Redesigning a minibinder against an arrestin-like domain

The target, an arrestin-like N-terminal domain-containing protein from Planctomycetia: MRGEPEVRVEVTGDRFHPGDEVRGAFVLPGGPPADADSVEVSVLWHTSGKGTEDLGVIHFEDWTAAAGTLPELPNPGTFAVRLPNTPWSYDGTLVKVHWVARVRLRFGASGEVVAEAPFVLAPREPT

The starting design, a helical minibinder of 65 residues: MNQILKHILKVVLSMPDDEREKALEEVKEDIEKLPYYTEEEKKVLFKIFLKVLKKKIKEQKKKKQ

Predicted starting complex, target first:
Amino acid sequence: MRGEPEVRVEVTGDRFHPGDEVRGAFVLPGGPPADADSVEVSVLWHTSGKGTEDLGVIHFEDWTAAAGTLPELPNPGTFAVRLPNTPWSYDGTLVKVHWVARVRLRFGASGEVVAEAPFVLAPREPT
Amino acid sequence: MNQILKHILKVVLSMPDDEREKALEEVKEDIEKLPYYTEEEKKVLFKIFLKVLKKKIKEQKKKKQ
């Protein structure tokens, strides 16, 4: 193993409203390493600031060595998910709410690479 | 109560009593930032938040004893 494996993820657009479909793609340049355990693709929100982190996952796919699905991993791969009504992205004083698409590769005894593509979920302006 | 306010409530409940007064000013600021609510609705949201917070603090103190 000469260097860390690489994962990249992107989302088409950066600002969305409830009910919109978010679409994205990921790639592992050079492919998954021979000792890959899993690749996980998710779309989720999580909080930061004071208090314990809270999160909600609205889209999840995985390919694992344990299930024998890693050879089926698309590379590059795509994903699409319809966004819920809440929670909105939020930049508050006590708490912030972040939305991301995330790809996580686990490999070897303790190897891990994570890539994220942030985006905004905001309500539409009233008319 | 929306999900942002529910999370803020959890955070405020985790604070020591002496930090809560400053936090309530920040909660009021955060309620002012909420879209789609009138000024009257924001006042009601803050009153509801305080009512729920006081109830939860009382419940915490009962369990601690």
């Amino acid at each position: 193993m000469r260097g860390e494996p690489e994962v990249r993820v992107e989302v088409t657009g950066d600002r969305f409203h409830p009910g919109d479909e978010v679409r994205g793609a990921f790639v592992l340049p050079g492919g998954p390493p021979a000792d890959a355990d899993s690749v996980e693709v998710s779309v989720l929100w999580h909080t930061s600031g004071k208090g314990t982190e809270d999160l909600g996952v609205i889209h999840f796919e995985d390919w694992t060595a344990a299930a024998g699905t890693l050879p089926e991993l698309p590379n590059p791969g795509t994903f699409a998910v319809r966004l819920p009504n809440t929670p909105w992205s939020y930049d508050g004083t006590l708490v912030k709410v972040h939305w991301v698409a995330r790809v996580r590769l686990r490999f070897g005894a303790s190897g891990e690479v994570v890539a994220e593509a942030p985006f905004v979920l905001a309500p539409r302006e009233p008319t | 109560m929306n999900q942002i306010l529910k999370h803020i409530l959890k955070v405020v409940l985790s604070m020591p009593d002496d930090e809560r007064e400053k936090a309530l000013e920040e909660v009021k600021e955060d309620i002012e930032k909420l879209p789609y609510y009138t000024e009257e609705e924001k006042k009601v949201l803050f009153k509801i938040f305080l009512k729920v917070l006081k109830k939860k603090i009382k419940e915490q103190k009962k369990k601690k004893q």

The target site combines strand residues (W45, T47, D54, V95, V97) with loops around K50, from T86 to L94, and from P123 to P126. Every structure and binding effect here comes from computation, not experiment. Each design adds substitutions to the incumbent, the best binder so far, and is compared with it.

1. I4Y and K33W put aromatic rings into binder helices 1 and 2. The starting design has no reliable placement on the target, so neither old residue has assignable contacts. Computed binding goes down. The variant cannot be placed either, leaving no structural explanation.

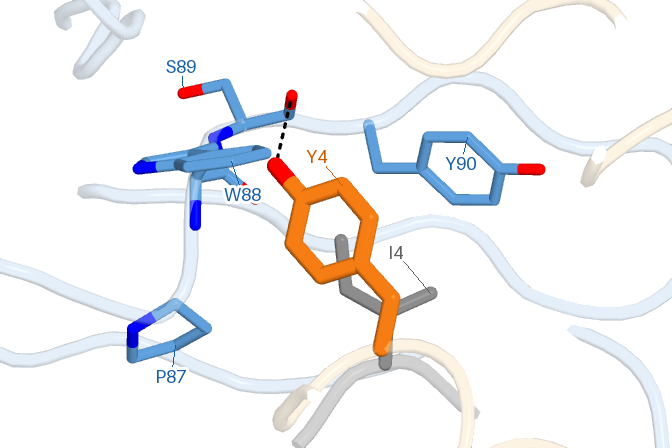
I4Y near target P87, W88, S89 and Y90, with the old side chain gray, the new one orange and the target's residues blue. The close-ups each come from a single predicted structure, whose polar contacts are dashed; the text counts only contacts that most of the models share.

2. H7V and D30G replace polar residues in helices 1 and 2, neither with known partners. This design is expected to be a weaker binder. Its position stays uncertain, and although glycine tends to destabilize helices, that cause is only a guess.

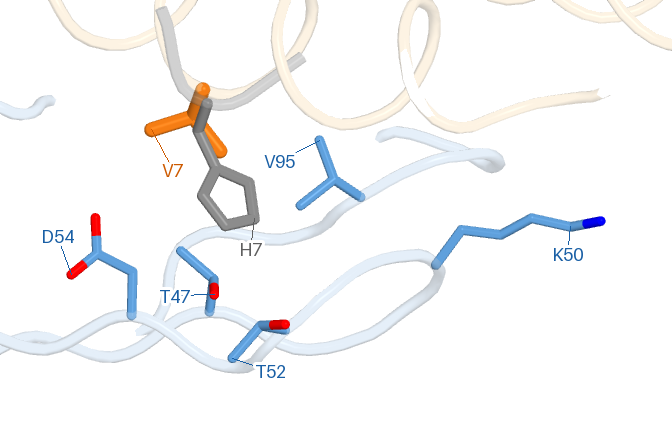
H7V with target T47, K50, T52, D54 and V95.

3. Q3K adds a positive charge to helix 1 and E26L removes a negative one from helix 2, again at positions without defined contacts. The modelled interface deteriorates, and no dependable binding mode emerges to show why.

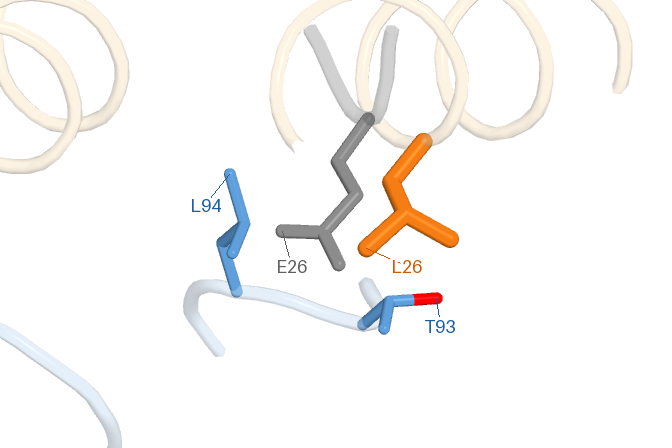
E26L beside target T93 and L94.

4. E19Y, E26Y and D30P replace acidic residues of helix 2 whose partners are unresolved. Together they are expected to reduce affinity. The complex remains ill defined, though proline, lacking a backbone NH, may disrupt the helix.

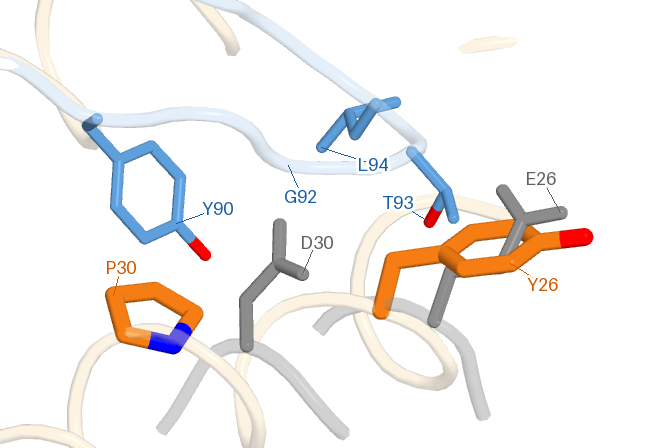
D30P and E26Y with target Y90, G92, T93 and L94.

5. I8Q and V12M in helix 1 accompany A23D in helix 2, none with established contacts. Computed binding falls. With no trustworthy arrangement of the chains, the loss goes unexplained.

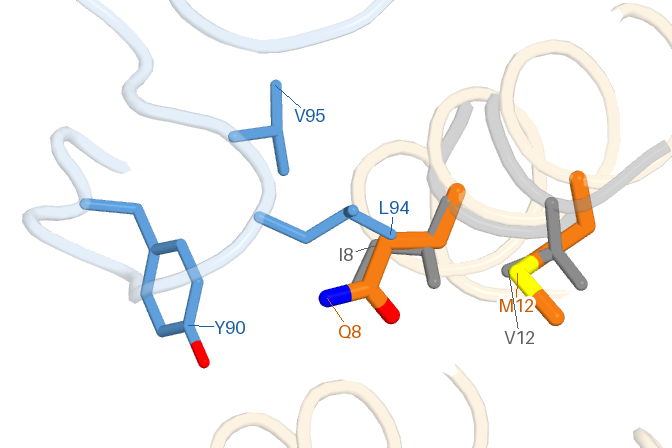
I8Q and V12M near target Y90, L94 and V95.

6. H7F and V11T alter helix 1, and E26D shortens an acidic side chain in helix 2, all in the still unplaced starting design. The modelled interface improves greatly, and this design becomes the incumbent. It settles into a defined position, with F7 against target W45, T47, D54, P87, V95 and V97, T11 against K50, and D26 against T93 and L94. A phenyl ring plausibly suits this largely nonpolar patch better than histidine does, but the gain belongs to the substitutions jointly.

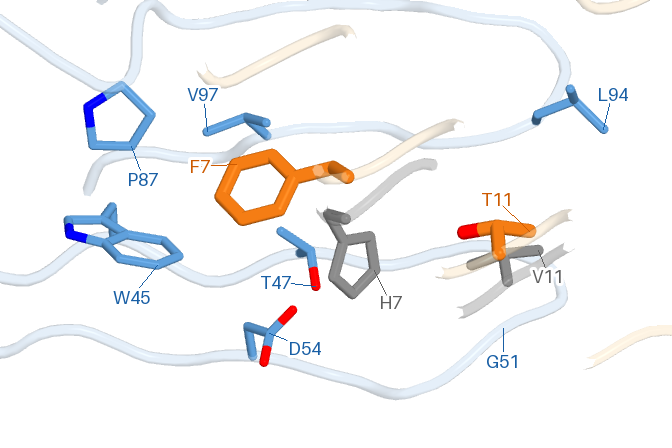
H7F and V11T with target W45, T47, G51, D54, P87, L94 and V97.

7. F7Y, D30R and Y36F come next. Binder F7 occupies the patch around W45, while the loop residue Y36 lies along target P123 to P126. Binder D30 touches Y90, G92 and T93, and hydrogen bonds to T93, to the backbone of T93 and L94, and through its own backbone to Y90. The result is expected to be a much weaker binder. It can no longer be placed reliably. A hydroxyl may be unwelcome in the nonpolar patch, and arginine cannot accept hydrogen bonds as aspartate does, but these effects cannot be separated from that of Y36F.

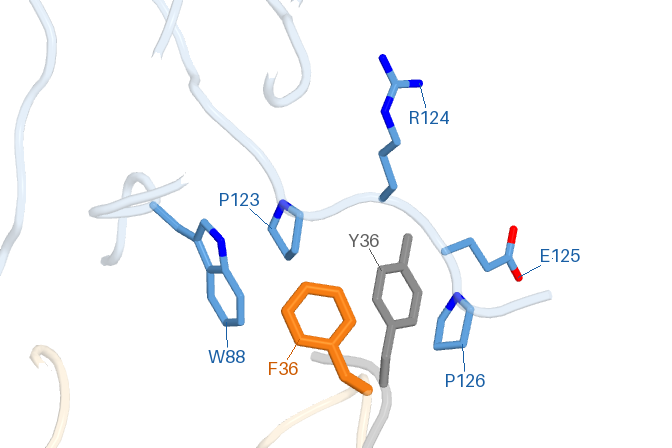
Y36F, laid onto the earlier design's pose, with target W88, P123, R124, E125 and P126.

8. Q3A trims a helix 1 residue touching target P87, and Y36V shrinks the ring lying along P123 to P126. Computed binding goes up, making this the incumbent. A3 still meets P87, V36 touches W88, P123 and P126, and binder I4 now reaches W88. Binder D30 no longer rests against Y90, and K33 loses a hydrogen bond to the D91 backbone. Smaller side chains may let the binder nestle closer to W88, though neither substitution is tested alone.

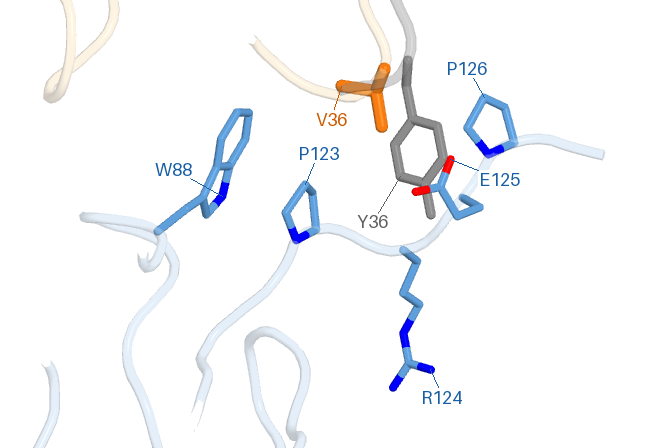
Y36V with target W88, P123, R124, E125 and P126.

9. I8V shortens a contact with target V95, E29K reverses a charge that grazes T93, and D30S changes the residue bonded to the T93 and L94 backbone. The combination is expected to reduce affinity. V8 keeps V95, K29 brushes Y90, and K33 regains its bond to D91. S30 retains only the backbone bond to Y90, and binder V27 leaves L94. Serine is probably too short to replace the carboxylate's hydrogen bonds.

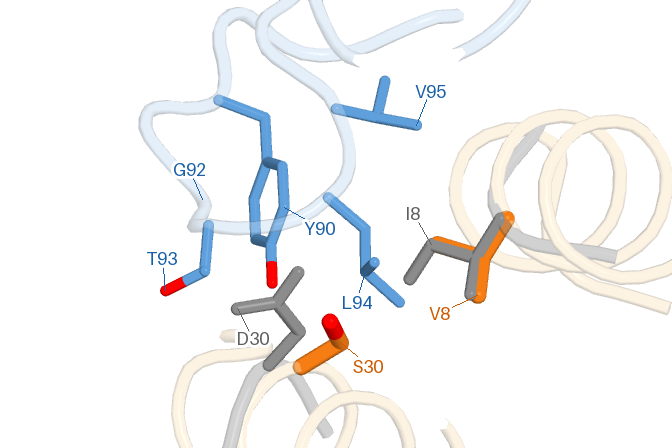
D30S and I8V with target Y90, G92, T93, L94 and V95.

10. F7V, I8M and D30R change the ring in the W45 patch, its neighbor on V95 and the aspartate on the T93 loop. The modelled interface deteriorates sharply. The binder shifts, V7 and M8 find no lasting partners, and R30 only skims Y90. Binder K10, D26 and V27 lose contacts with D54, T93 and L94, respectively. Giving up both the ring and the carboxylate likely removes the main anchors.

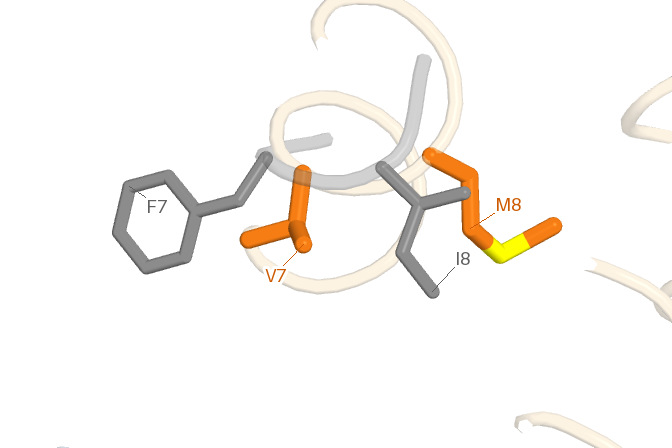
F7V and I8M, with the old binder laid onto the new pose and no target residue close enough to draw.

11. A23S adds a hydroxyl where helix 2 grazes target L94, and K64Q changes a helix 3 residue with no persistent target contact. Computed binding is essentially unchanged, so the incumbent stays. S23 grazes L94 as alanine did and Q64 remains free, suggesting that both substitutions are peripheral.

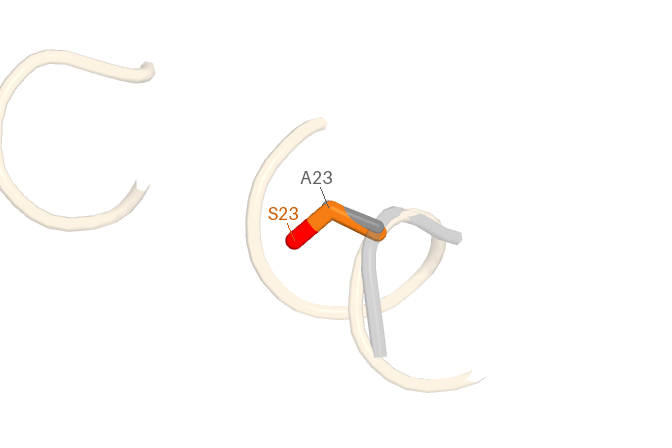
A23S, with no target residue close enough to draw.

12. A23S, at the edge of target L94, is now paired with I57V, a helix 3 position that does not engage the target. Expected affinity holds level, and neither substitution is kept. The contacts are as before, so a methyl group at position 57 seems to matter little.

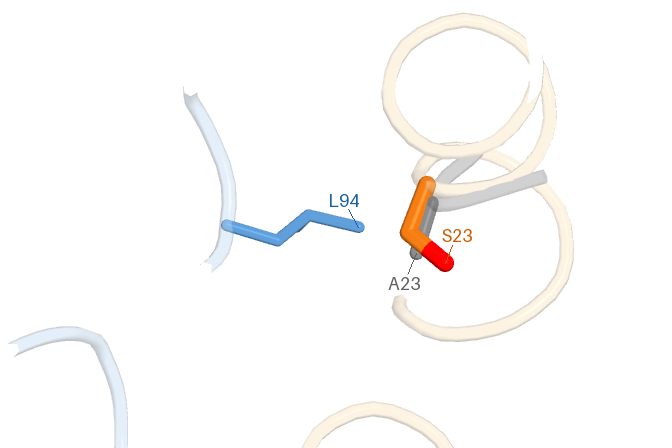
A23S beside target L94.

13. V12H in helix 1 and A23T in helix 2 replace residues that lightly touch target L94. Computed binding drops steeply. T23 leans on L94, D26 forms a salt bridge with K50, and D30 rests against Y90 again, but H12 has no stable partner and binder I8 loses V95. Since serine is tolerated at 23, the bulkier threonine or the histidine may be nudging helix 1 out of place.

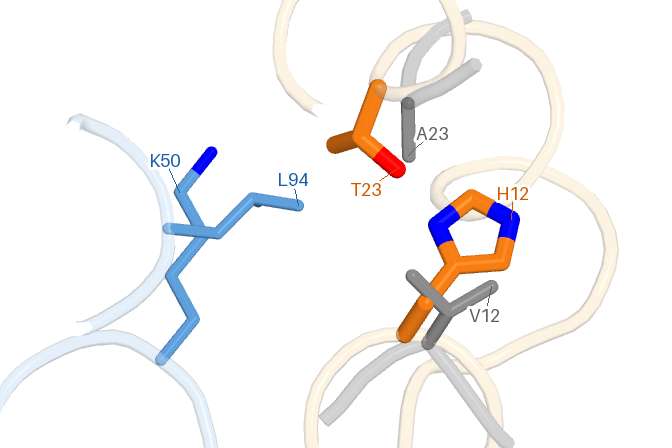
A23T and V12H with target K50 and L94.

14. D26W enlarges the residue against target T93 and L94, while L34V shortens a loop residue against Y90. This design is expected to be a far weaker binder. W26 keeps both partners and adds K50, and V34 still meets Y90, yet binder I8 loses V95 and V36 loses P126. The large indole may wedge the binder away, or valine may support the loop less well.

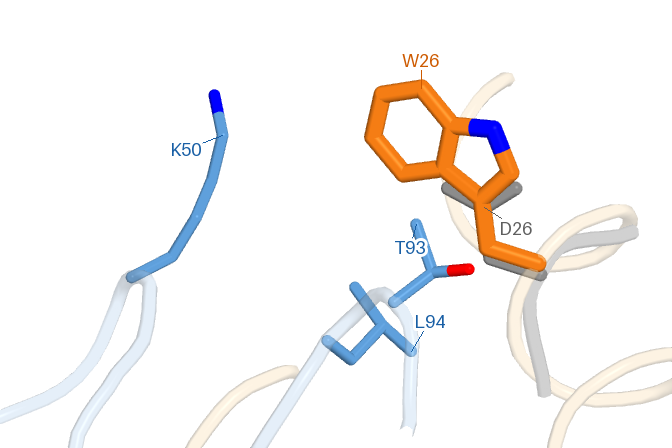
D26W with target K50, T93 and L94.

15. A3L enlarges the contact with target P87, S14D adds a charge just touching G51, and P35L replaces a loop proline lying against W88 and P123. The modelled interface deteriorates markedly. L3 adds T86, D14 brushes T52, and K33 bonds to the D91 backbone. However, L35 makes no lasting contact, V36 loses P126, and K10 loses D54. Proline's rigidity may be what holds this loop against the target, though the other substitutions could contribute.

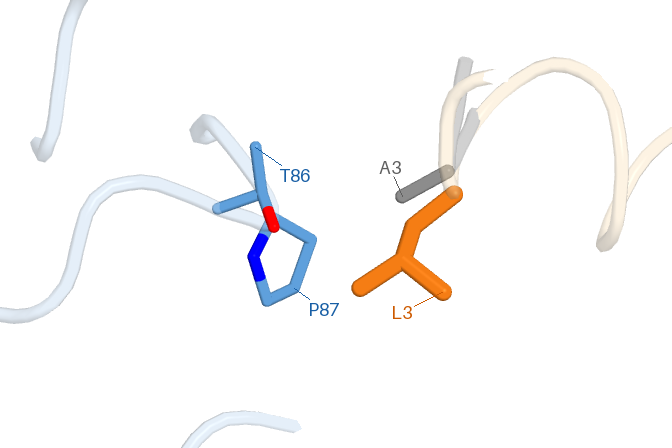
A3L beside target T86 and P87.

16. A23S, bordering target L94, is combined with E32Q, which neutralizes a helix 2 residue without regular target partners. Computed binding stays about the same, and the incumbent remains. S23 again just reaches L94 and Q32 engages nothing, so this charge appears dispensable.

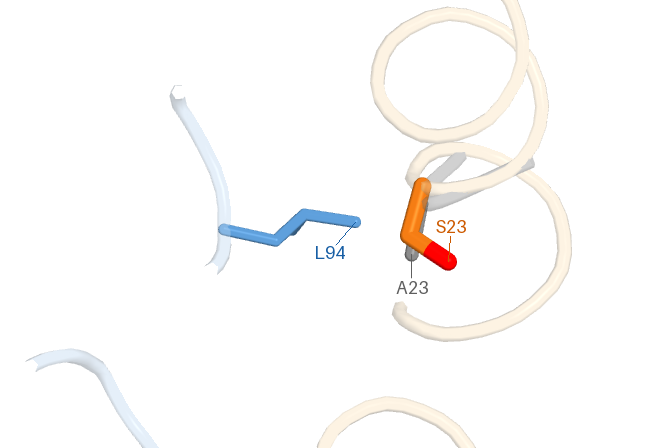
A23S next to target L94.

Design 8 is the best overall, carrying Q3A, H7F, V11T, E26D and Y36V. Its interface is confidently modelled, and it is expected to bind far more strongly than the start.

Its sequence: MNAILKFILKTVLSMPDDEREKALEDVKEDIEKLPVYTEEEKKVLFKIFLKVLKKKIKEQKKKKQ

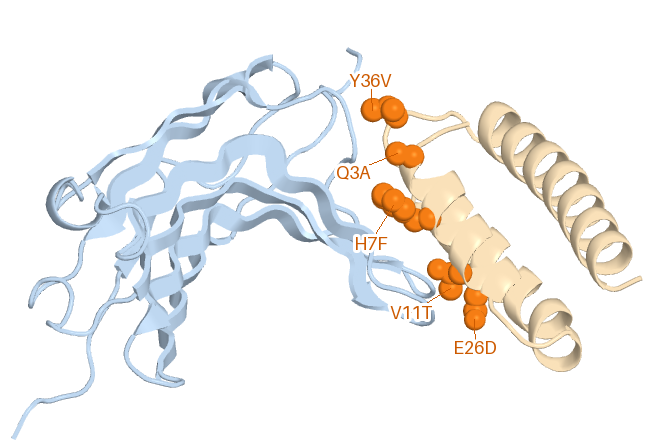
The whole final complex, with the target pale blue, the binder pale orange and side chains that differ from the start as orange spheres.

The predictions favor a binder with phenylalanine at 7, filling the target patch around W45, P87, V95 and V97, and aspartate at 30, hydrogen bonding to the T93 and L94 backbone. Nonpolar side chains support them: binder I8 on V95, V27 on L94, and I4, L34, P35 and V36 across W88, Y90, P123 and P126. Small residues suit positions 3 and 26. Around the rim, binder T11 hydrogen bonds to the K50 backbone and M15 touches K50, while salt bridges join binder K10 to D54 and E19 to K50.

Because substitutions come in groups, the cautions are inferences. The models discourage replacing F7, D30 or P35, adding bulk at 3 or 26, and crowding L94 from positions 12 and 23. A new contact is a poor trade when established ones are lost elsewhere. Conservative changes at 32, 57 and 64, like serine at 23, are predicted to make little difference.